Mutating a nanobody against UPF0122 protein DWB64_02470

The target is UPF0122 protein DWB64_02470 from Eubacteriales, or possibly one domain of it. The site is a mostly helical surface where aromatic side chains lie among positively charged ones.

Target sequence: MIEKKLELTLLFDFYGELLTEKQEEVMSLYLIDDYGFVEIGENLSISRQAVYDKIKKSTKMLYDYEDRLGLVKRYNERQLKLMNVVSKLESLRAYQETDGLNDIIEEVQAILSL

Starting nanobody: QVQLVETGGGLVQAGGSLRLSCAASGNIDDVIGIGWYRQAPGKQRELVAAIIFDRDINYADSVQGRFTISRDNAKNAVYLQMNSLTPEDTAVYFCNADDDDDDDDDDDDDYWGQGTQVTVSS

The predicted pose of the binder on its target:
């Protein structure tokens, strides 16, 4: 339940720019600012019904983009693998710390932050 | 591939209550929004109540506090409990759910029931 809205927020981060400007406005208020239908409608001077319709259509488009492109899935897989690499490097450092190992760990951590 | 069938409409005196049911014949677990619209004679269809993602509920101002929407996933059904009815609630009530197909250009993207008449006498 809460998980679906958080999942949708991640999809919006990757694909939101593919939506129309009006759809992006509605979804930003809904997902980022956590506004309800009435508040969004007042903010954008559109009916509550129009807000509902835009949220439904925009959500469908975001999931369709992910079904076709898989960018979120690939991002999550890469993050997990890199986190595992960092964990292994930190374990190795605990036995035999060198300056080169610190540099490698920092570089991988910088990639994780992109 | 979803069919929606409304039941529970009828004639009721002002101040009374009715409970509308919408039975779905297909999988509605993945629908984004499901809810109720109504259309009075000579007026445009208006959204009465909706559930998005099984949790975000919104009501029209005119029914806030009197109507309650709920969903029973085990029975694949959506309900609208209507209390303190007034003659202004007289309308045909329609169940609605979004179409989860990828047909973007169709004007009939949503699933609609056939409607159930609610008449509130004074």
């Amino acid at each position: 339940m809460i998980e679906k809205k958080l999942e949708l927020t991640l999809l919006f981060d990757f694909y939101g720019e593919l939506l129309t400007e009006k759809q992006e406005e509605v979804m930003s208020l809904y997902l980022i600012d956590d506004y309800g239908f009435v508040e969004i409608g007042e903010n954008l001077s559109i009916s509550r019904q129009a807000v509902y319709d835009k949220i439904k259509k925009s959500t469908k488009m975001l999931y369709d983009y992910e079904d076709r492109l898989g960018l979120v899935k690939r991002y999550n897989e890469r993050q997990l693998k890199l986190m595992n690499v960092v964990s292994k490097l930190e374990s190795l450092r605990a036995y035999q710390e060198t300056d080169g190992l610190n540099d490698i760990i920092e570089e991988v951590q910088a990639i994780l932050s992109l | 591939q979803v069919q929606l069938v409304e039941t529970g409409g009828g004639l009721v005196q002002a101040g009374g209550s009715l409970r509308l049911s919408c039975a779905a014949s297909g999988n509605i677990d993945d629908v984004i929004g499901i809810g109720w619209y109504r259309q009075a004679p000579g007026k445009q269809r208006e959204l009465v109540a909706a559930i998005i993602f099984d949790r975000d509920i919104n009501y029209a101002d005119s029914v806030q506090g009197r109507f309650t929407i709920s969903r029973d996933n085990a029975k694949n059904a959506v309900y609208l409990q209507m209390n303190s009815l007034t003659p202004e609630d007289t309308a045909v009530y329609f169940c609605n759910a979004d179409d989860d197909d990828d047909d973007d250009d169709d004007d009939d993207d949503d699933y609609w029931g056939q409607g159930t008449q609610v008449t509130v006498s004074s």

All structures and outcomes here are computed predictions, and none has been tested by experiment.

The starting binder meets the target through its three variable loops, CDR1, CDR2 and CDR3, and its framework residue Leu47. Numbering is sequential along each chain and follows no antibody scheme. Every mutation is in the binder, and each mutant is made from and compared with the template, the best design so far.

1. What happens with G33L in CDR1 and D98Y in CDR3? Prediction: The mutant ranks lower. In the template, binder Gly33 only grazes target Tyr52 and Lys56, while binder Asp98 rests against that lysine. Larger side chains may crowd this spot, but the mutant cannot be placed reliably on the target, so crowding is only an inference.

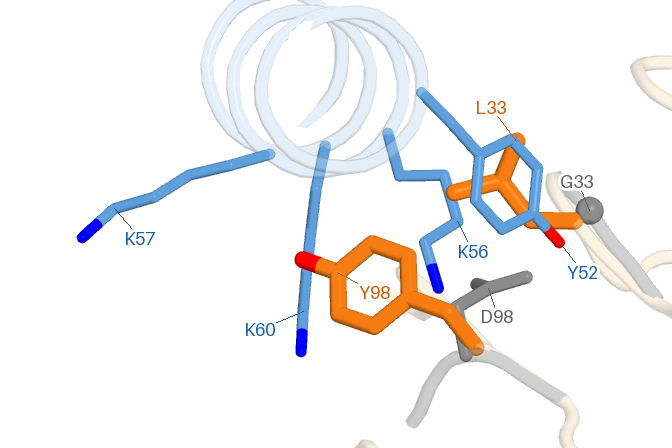
G33L and D98Y are laid onto the template's pose near target Tyr52, Lys56, Lys57 and Lys60, with old side chains gray, new ones orange and target residues blue. Only one of the repeated predictions is pictured each time, with dashes for its possible hydrogen bonds; the text goes by what most predictions agree on, which may be fewer bonds.

2. How does I52F in CDR2 fare with D100R in CDR3? Prediction: The pair is neutral and is not kept. Binder Phe52 retains the isoleucine's contacts with target Phe37, Tyr52 and Ile55 and adds Lys56 and Thr59, while binder Arg100 reaches target Tyr63. The pose shifts, however, and binder Ile32, Leu47 and Ala50 lose contacts, which may offset the gains.

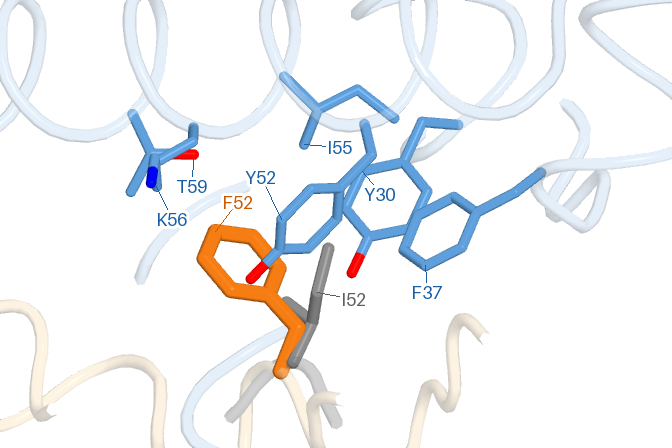
I52F is shown among target Tyr30, Phe37, Tyr52, Ile55, Lys56 and Thr59.

3. What do I34L in CDR1 and D56G in CDR2 do? Prediction: They are deleterious, and the mutant's placement is uncertain. Binder Ile34 hardly meets the target, but binder Asp56 forms a salt bridge with target Lys5 and a hydrogen bond with target Tyr30. Glycine has no side chain to supply either, making it the likelier cause, though it is not tested alone.

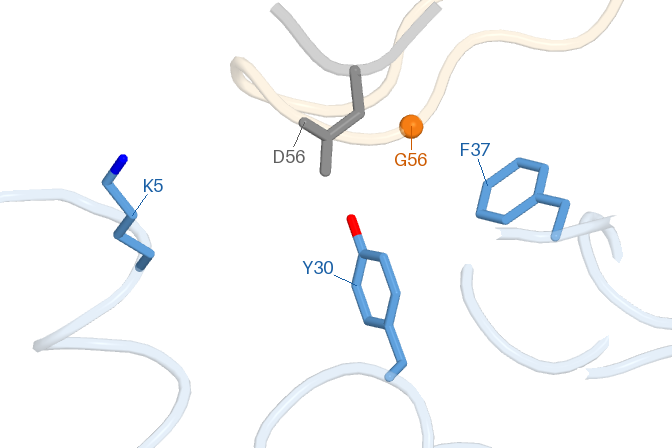
D56G is shown beside target Lys5, Tyr30 and Phe37.

4. What follows from G35D in CDR1 and Y59V in CDR2? Prediction: The ranking is about the same, so the template stays. Binder Asp35 gains a hydrogen bond to target Tyr52 and a salt bridge to Lys56, and the backbone of binder Val59 bonds to target Arg48. As the pose moves, binder Ile32 leaves target Lys56 and Lys60, so the mutant seems to trade packing for polar contacts.

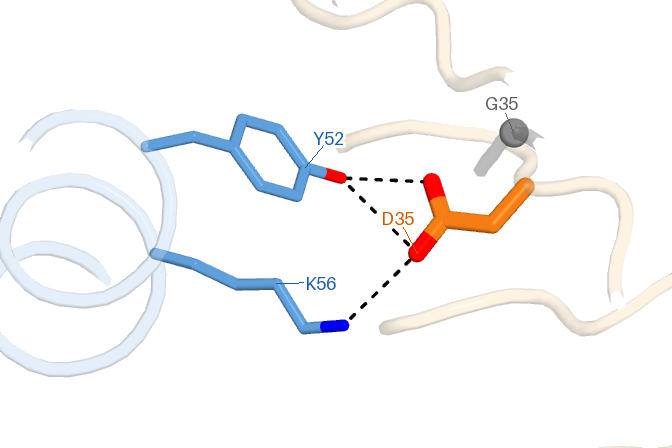
G35D appears with target Tyr52 and Lys56.

5. Where does a mutant with D54N in CDR2 and D100H in CDR3 rank? Prediction: It is roughly level with the template and is set aside. Binder Asn54 has no steady partner, while His100 lies against target Tyr63. Target Arg48 gains bonds to binder Asp61 and Gln64 but loses its hydrogen bond to binder Asn58, and the backbone of binder Asp99 releases target Lys60. These exchanges may cancel out.

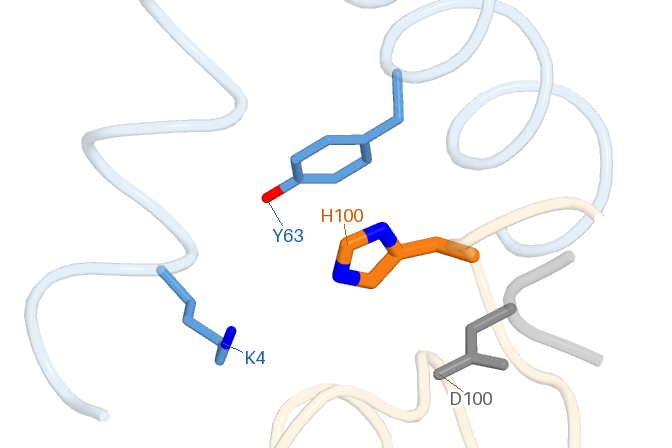
D100H is shown near target Lys4 and Tyr63, with the old binder laid onto the new pose.

6. What if CDR3 takes N96T, D98L and D110Y together? Prediction: The mutant is inferior by the score and has no dependable pose. All three positions lie near target Lys56, which binder Asn96 skims, Asp98 leans on and Asp110 holds in a salt bridge. Removing negative charge around this lysine plausibly hurts, though the mutations cannot be separated.

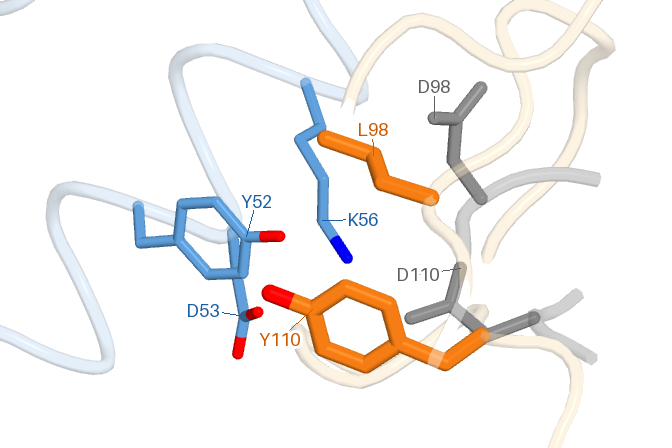
D98L and D110Y are laid onto the template's pose by target Tyr52, Asp53 and Lys56.

7. How do I32D in CDR1 and D101K in CDR3 affect the design? Prediction: It ranks lower, with its position on the target unresolved. In the template, binder Ile32 sits against target Lys56, Thr59 and Lys60, and binder Asp101 has no steady contact. Lysine has a long hydrocarbon stem, so an isoleucine may suit this patch better than an acid does. The charge reversal in CDR3 could also contribute.

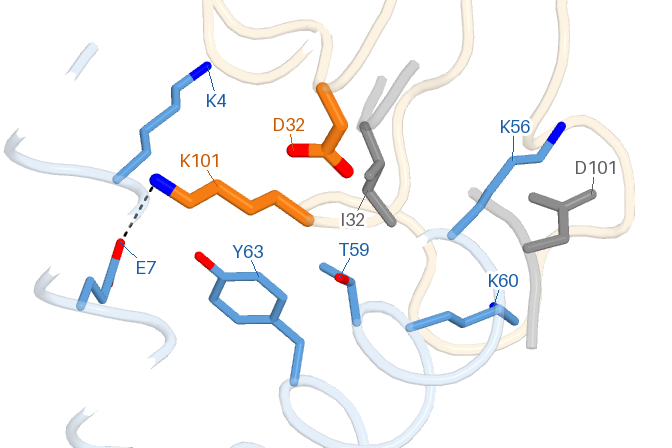
I32D and D101K appear with target Lys4, Glu7, Lys56, Thr59, Lys60 and Tyr63.

8. What comes of D54N in CDR2 with D101W in CDR3? Prediction: The combination is deleterious and yields no trustworthy pose. Binder Asp54 only brushes target Met1, and binder Asp101 has no lasting partner, so the contacts do not explain the result. D54N is tolerated in mutant 5, which casts suspicion on the tryptophan.

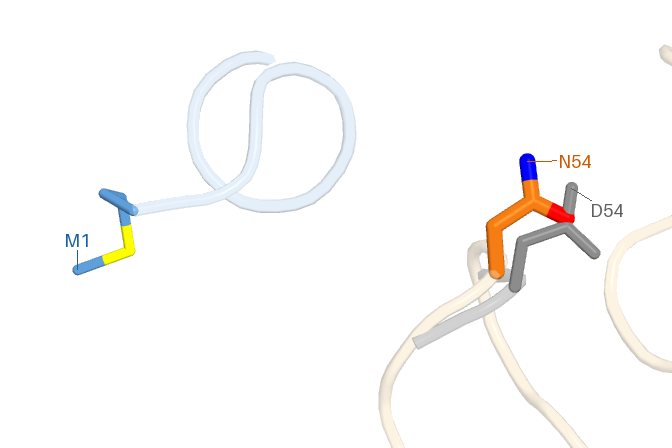
D54N is shown near target Met1.

9. What about the CDR3 neighbours D101Y and D102N? Prediction: This mutant ranks below the template and cannot be placed with confidence. Binder Asp102 makes only glancing contact with target Lys60, so no clear lost bond accounts for the drop. The acids may help shape the loop or attract the basic surface from a distance.

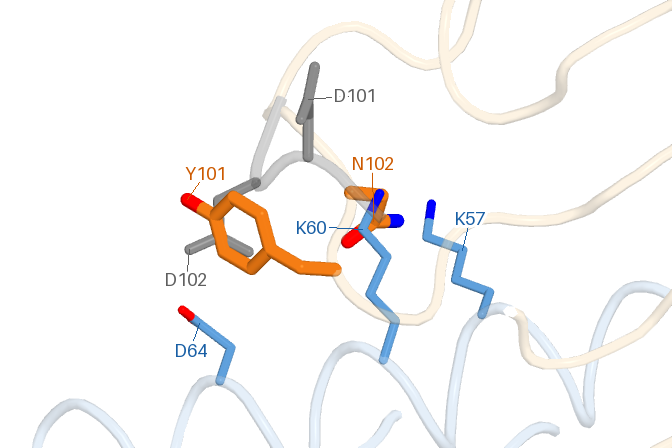
D101Y and D102N are laid onto the template's pose near target Lys57, Lys60 and Asp64.

10. How does CDR2 respond to A50L and I52W? Prediction: The result is inferior by the score. Binder Ala50 and Ile52 both rest on target Tyr52, and the isoleucine also meets target Phe37 and Ile55. Enlarging both may overfill the space, although the mutant's pose is too uncertain to show it.

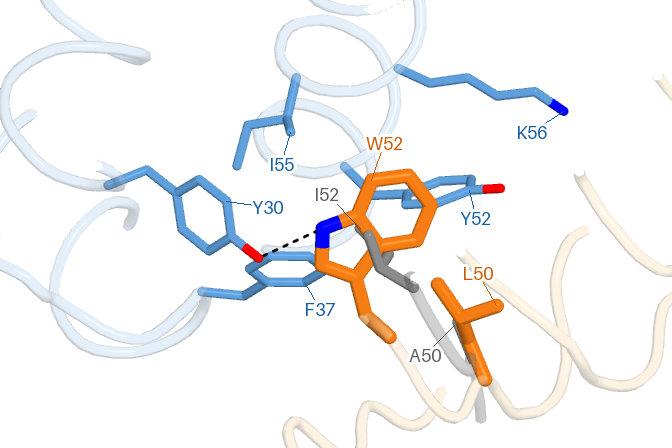
A50L and I52W are shown among target Tyr30, Phe37, Tyr52, Ile55 and Lys56.

11. What is the effect of I32V and G33P in CDR1 with D110I in CDR3? Prediction: It is deleterious, so the starting design remains the template. No reliable pose emerges. Valine shortens the side chain facing target Thr59 and Lys60, proline restricts a flexible backbone, and isoleucine cannot keep the salt bridge to target Lys56. Any of these could matter.

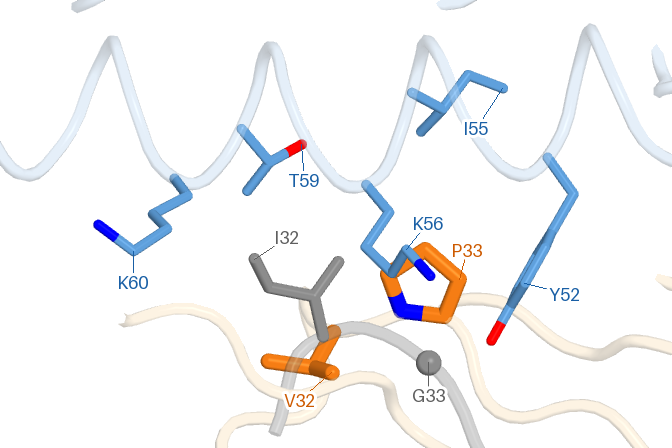
I32V and G33P appear beside target Tyr52, Ile55, Lys56, Thr59 and Lys60.

12. What happens when N58Y in CDR2 joins D98S and D104Y in CDR3? Prediction: The mutant ranks higher and becomes the template. Binder Tyr58 gives up the asparagine's hydrogen bond to target Arg48 but lies across target Phe37, Arg48 and Gln49. Binder Ser98 hydrogen-bonds to target Lys56, and binder Tyr104 reaches target Met61, whereas the aspartate only skimmed Lys57. Binder Asp61 also gains a salt bridge to target Arg48. Broader aromatic packing is a plausible reason, but no single mutation can be credited.

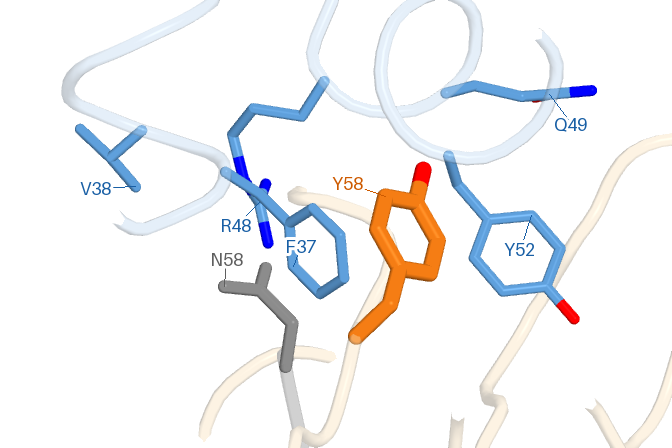
N58Y is shown with target Phe37, Val38, Arg48, Gln49 and Tyr52.

13. Where do Y58E in CDR2 and D103E in CDR3 leave the design? Prediction: It ranks lower. Binder Glu58 touches target Phe37 and bonds to its backbone, but loses target Arg48 and Gln49, forming no salt bridge despite its charge. Binder Glu103 scarcely reaches target Asp64, and binder Ile52 slips off target Ile55. The tyrosine ring seems to cover this patch better than an acid.

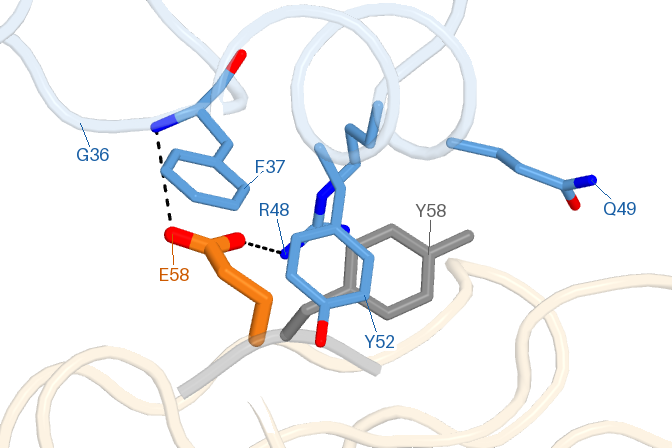
Y58E appears by target Gly36, Phe37, Arg48, Gln49 and Tyr52.

14. What do I52F in CDR2 and D100R in CDR3 do on the present template? Prediction: They are beneficial and are carried forward. Binder Phe52 leaves target Phe37 but spans Tyr30, Tyr52, Ile55, Lys56 and Thr59. Binder Arg100 keeps the aspartate's contact with target Tyr63 and adds a salt bridge to target Glu7, while binder Ile32 and Phe53 lose some packing. The same pair is neutral in mutant 2, where that bridge is absent, so its value appears to depend on the surrounding sequence.

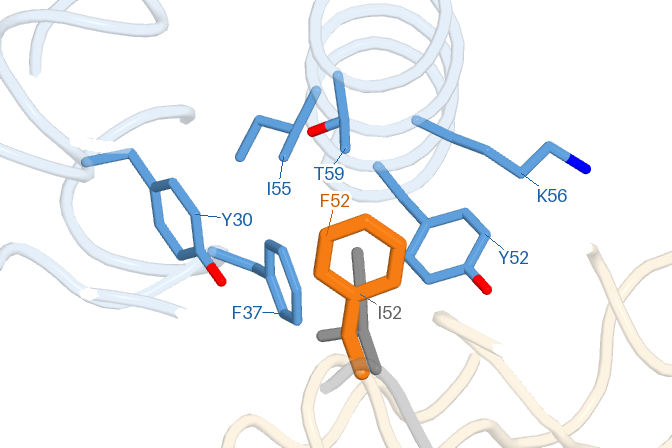
I52F is drawn with target Tyr30, Phe37, Tyr52, Ile55, Lys56 and Thr59.

15. How do D54W and Y58H, both in CDR2, compare with the template? Prediction: The mutant is far inferior by the score, and its placement is unreliable. Binder Tyr58 now covers target Phe37, Arg48, Gln49 and Tyr52, which the smaller, more polar histidine may fail to do. Tryptophan also adds bulk where binder Asp54 just reaches target Lys4, so either change could be responsible.

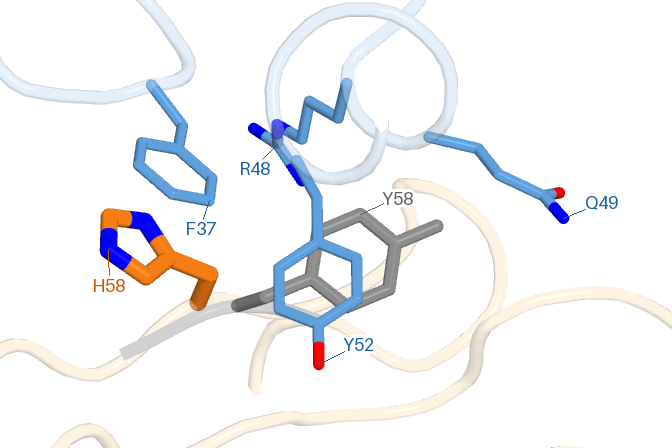
Y58H is shown beside target Phe37, Arg48, Gln49 and Tyr52.

16. What results from D54V in CDR2 and Y104K in CDR3? Prediction: The mutant ranks far lower. Binder Tyr104 lies along target Lys57, Lys60, Met61 and Asp64, whereas its replacement finds no steady contact here. Binder Val54 meets target Met1 and binder Asp109 pairs with target Lys60, apparently without compensating. The lost packing may explain the fall, but the valine may share the blame.

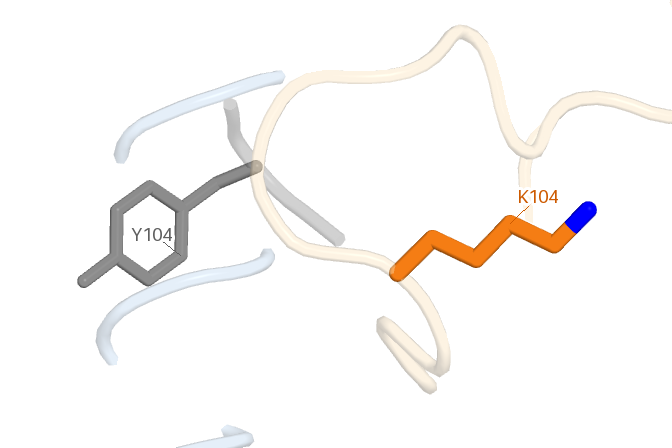
Y104K is shown with the old binder laid onto the new pose and no target residue close enough to draw.

17. What if F53L in CDR2 is combined with D102S in CDR3? Prediction: The mutant is far superior by the score and becomes the template. Binder Leu53 stays on target Lys4 and exchanges target Leu8 and Thr59 for Lys5 and Tyr30. Binder Ser102 hydrogen-bonds to target Lys60, which the aspartate merely rested against. Binder Phe52 also gains target Phe37, and binder Asp54 forms a salt bridge with target Lys4. The smaller leucine may let CDR2 settle more closely, though neither mutation is isolated.

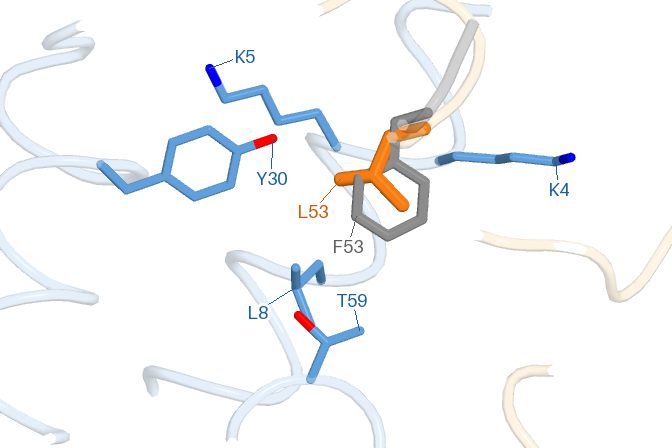
F53L appears among target Lys4, Lys5, Leu8, Tyr30 and Thr59.

18. How does G33S in CDR1 fare with Y104K in CDR3? Prediction: The pair is neutral and is not kept. Binder Ser33 adds a hydrogen bond to target Tyr52, and binder Ser98 switches its bond from target Lys56 to Lys60, while hydrogen bonds to target Lys4 and Arg48 are lost. Unlike in mutant 16, binder Lys104 lies against target Lys57, Lys60 and Met61. This suggests that keeping the packing matters more than having a ring there.

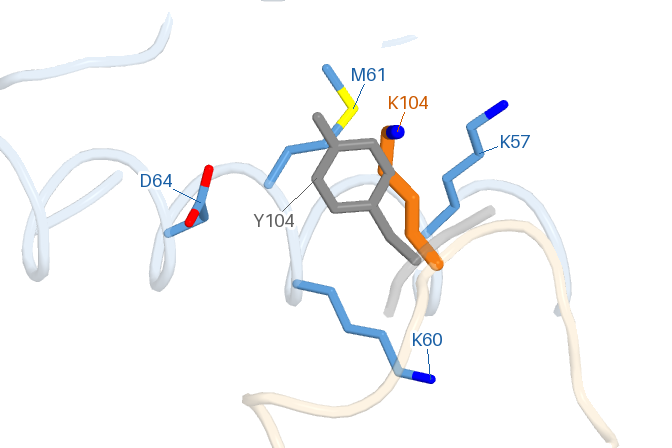
Y104K is shown with target Lys57, Lys60, Met61 and Asp64.

The best design overall is mutant 17, which carries I52F, F53L, N58Y, D98S, D100R, D102S and D104Y. It ranks far higher than the start, and its interface is predicted with confidence.

Final nanobody: QVQLVETGGGLVQAGGSLRLSCAASGNIDDVIGIGWYRQAPGKQRELVAAIFLDRDIYYADSVQGRFTISRDNAKNAVYLQMNSLTPEDTAVYFCNASDRDSDYDDDDDDYWGQGTQVTVSS

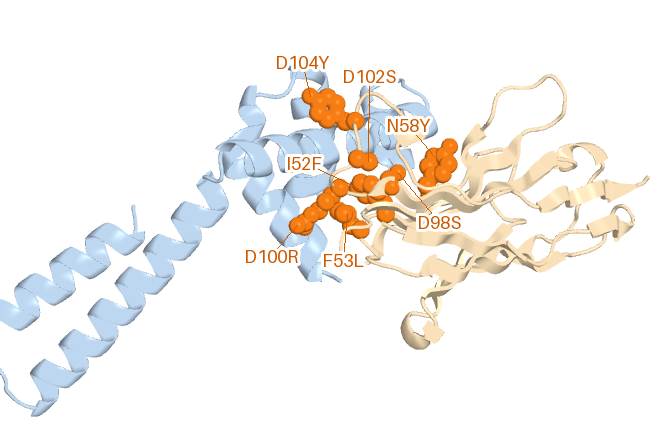
The whole final complex is shown with the target pale blue, the binder pale orange and the side chains that differ from the start as orange spheres.

What does this target want from a binder? The predictions favor hydrophobic packing from CDR2: Phe52 against target Tyr30, Phe37, Tyr52 and Ile55, Tyr58 across target Phe37, Arg48 and Gln49, and Leu53 beside target Lys4, Lys5 and Tyr30. Binder Ile32 and Tyr104 extend the packing along the target's lysine-rich helix, although lysine can serve at binder position 104 in one setting.

Around this core, they favor polar partners for the target's charges. Binder Asp54, Asp56, Asp61 and Asp110 pair with target Lys4, Lys5, Arg48 and Lys56 respectively. Binder Ser98 and Ser102 hydrogen-bond to target Lys56 and Lys60, and binder Arg100 pairs with target Glu7.

The predictions disfavor mutants that remove binder Asp56 or Asp110, replace Ile32 or Tyr58, put leucine or proline at position 33, or enlarge positions 50 and 52 together. Every mutant that replaces binder Asp101 also ranks lower, for no reason its contacts reveal. Because the mutations come in groups, these preferences are firmer for the combinations than for any single residue.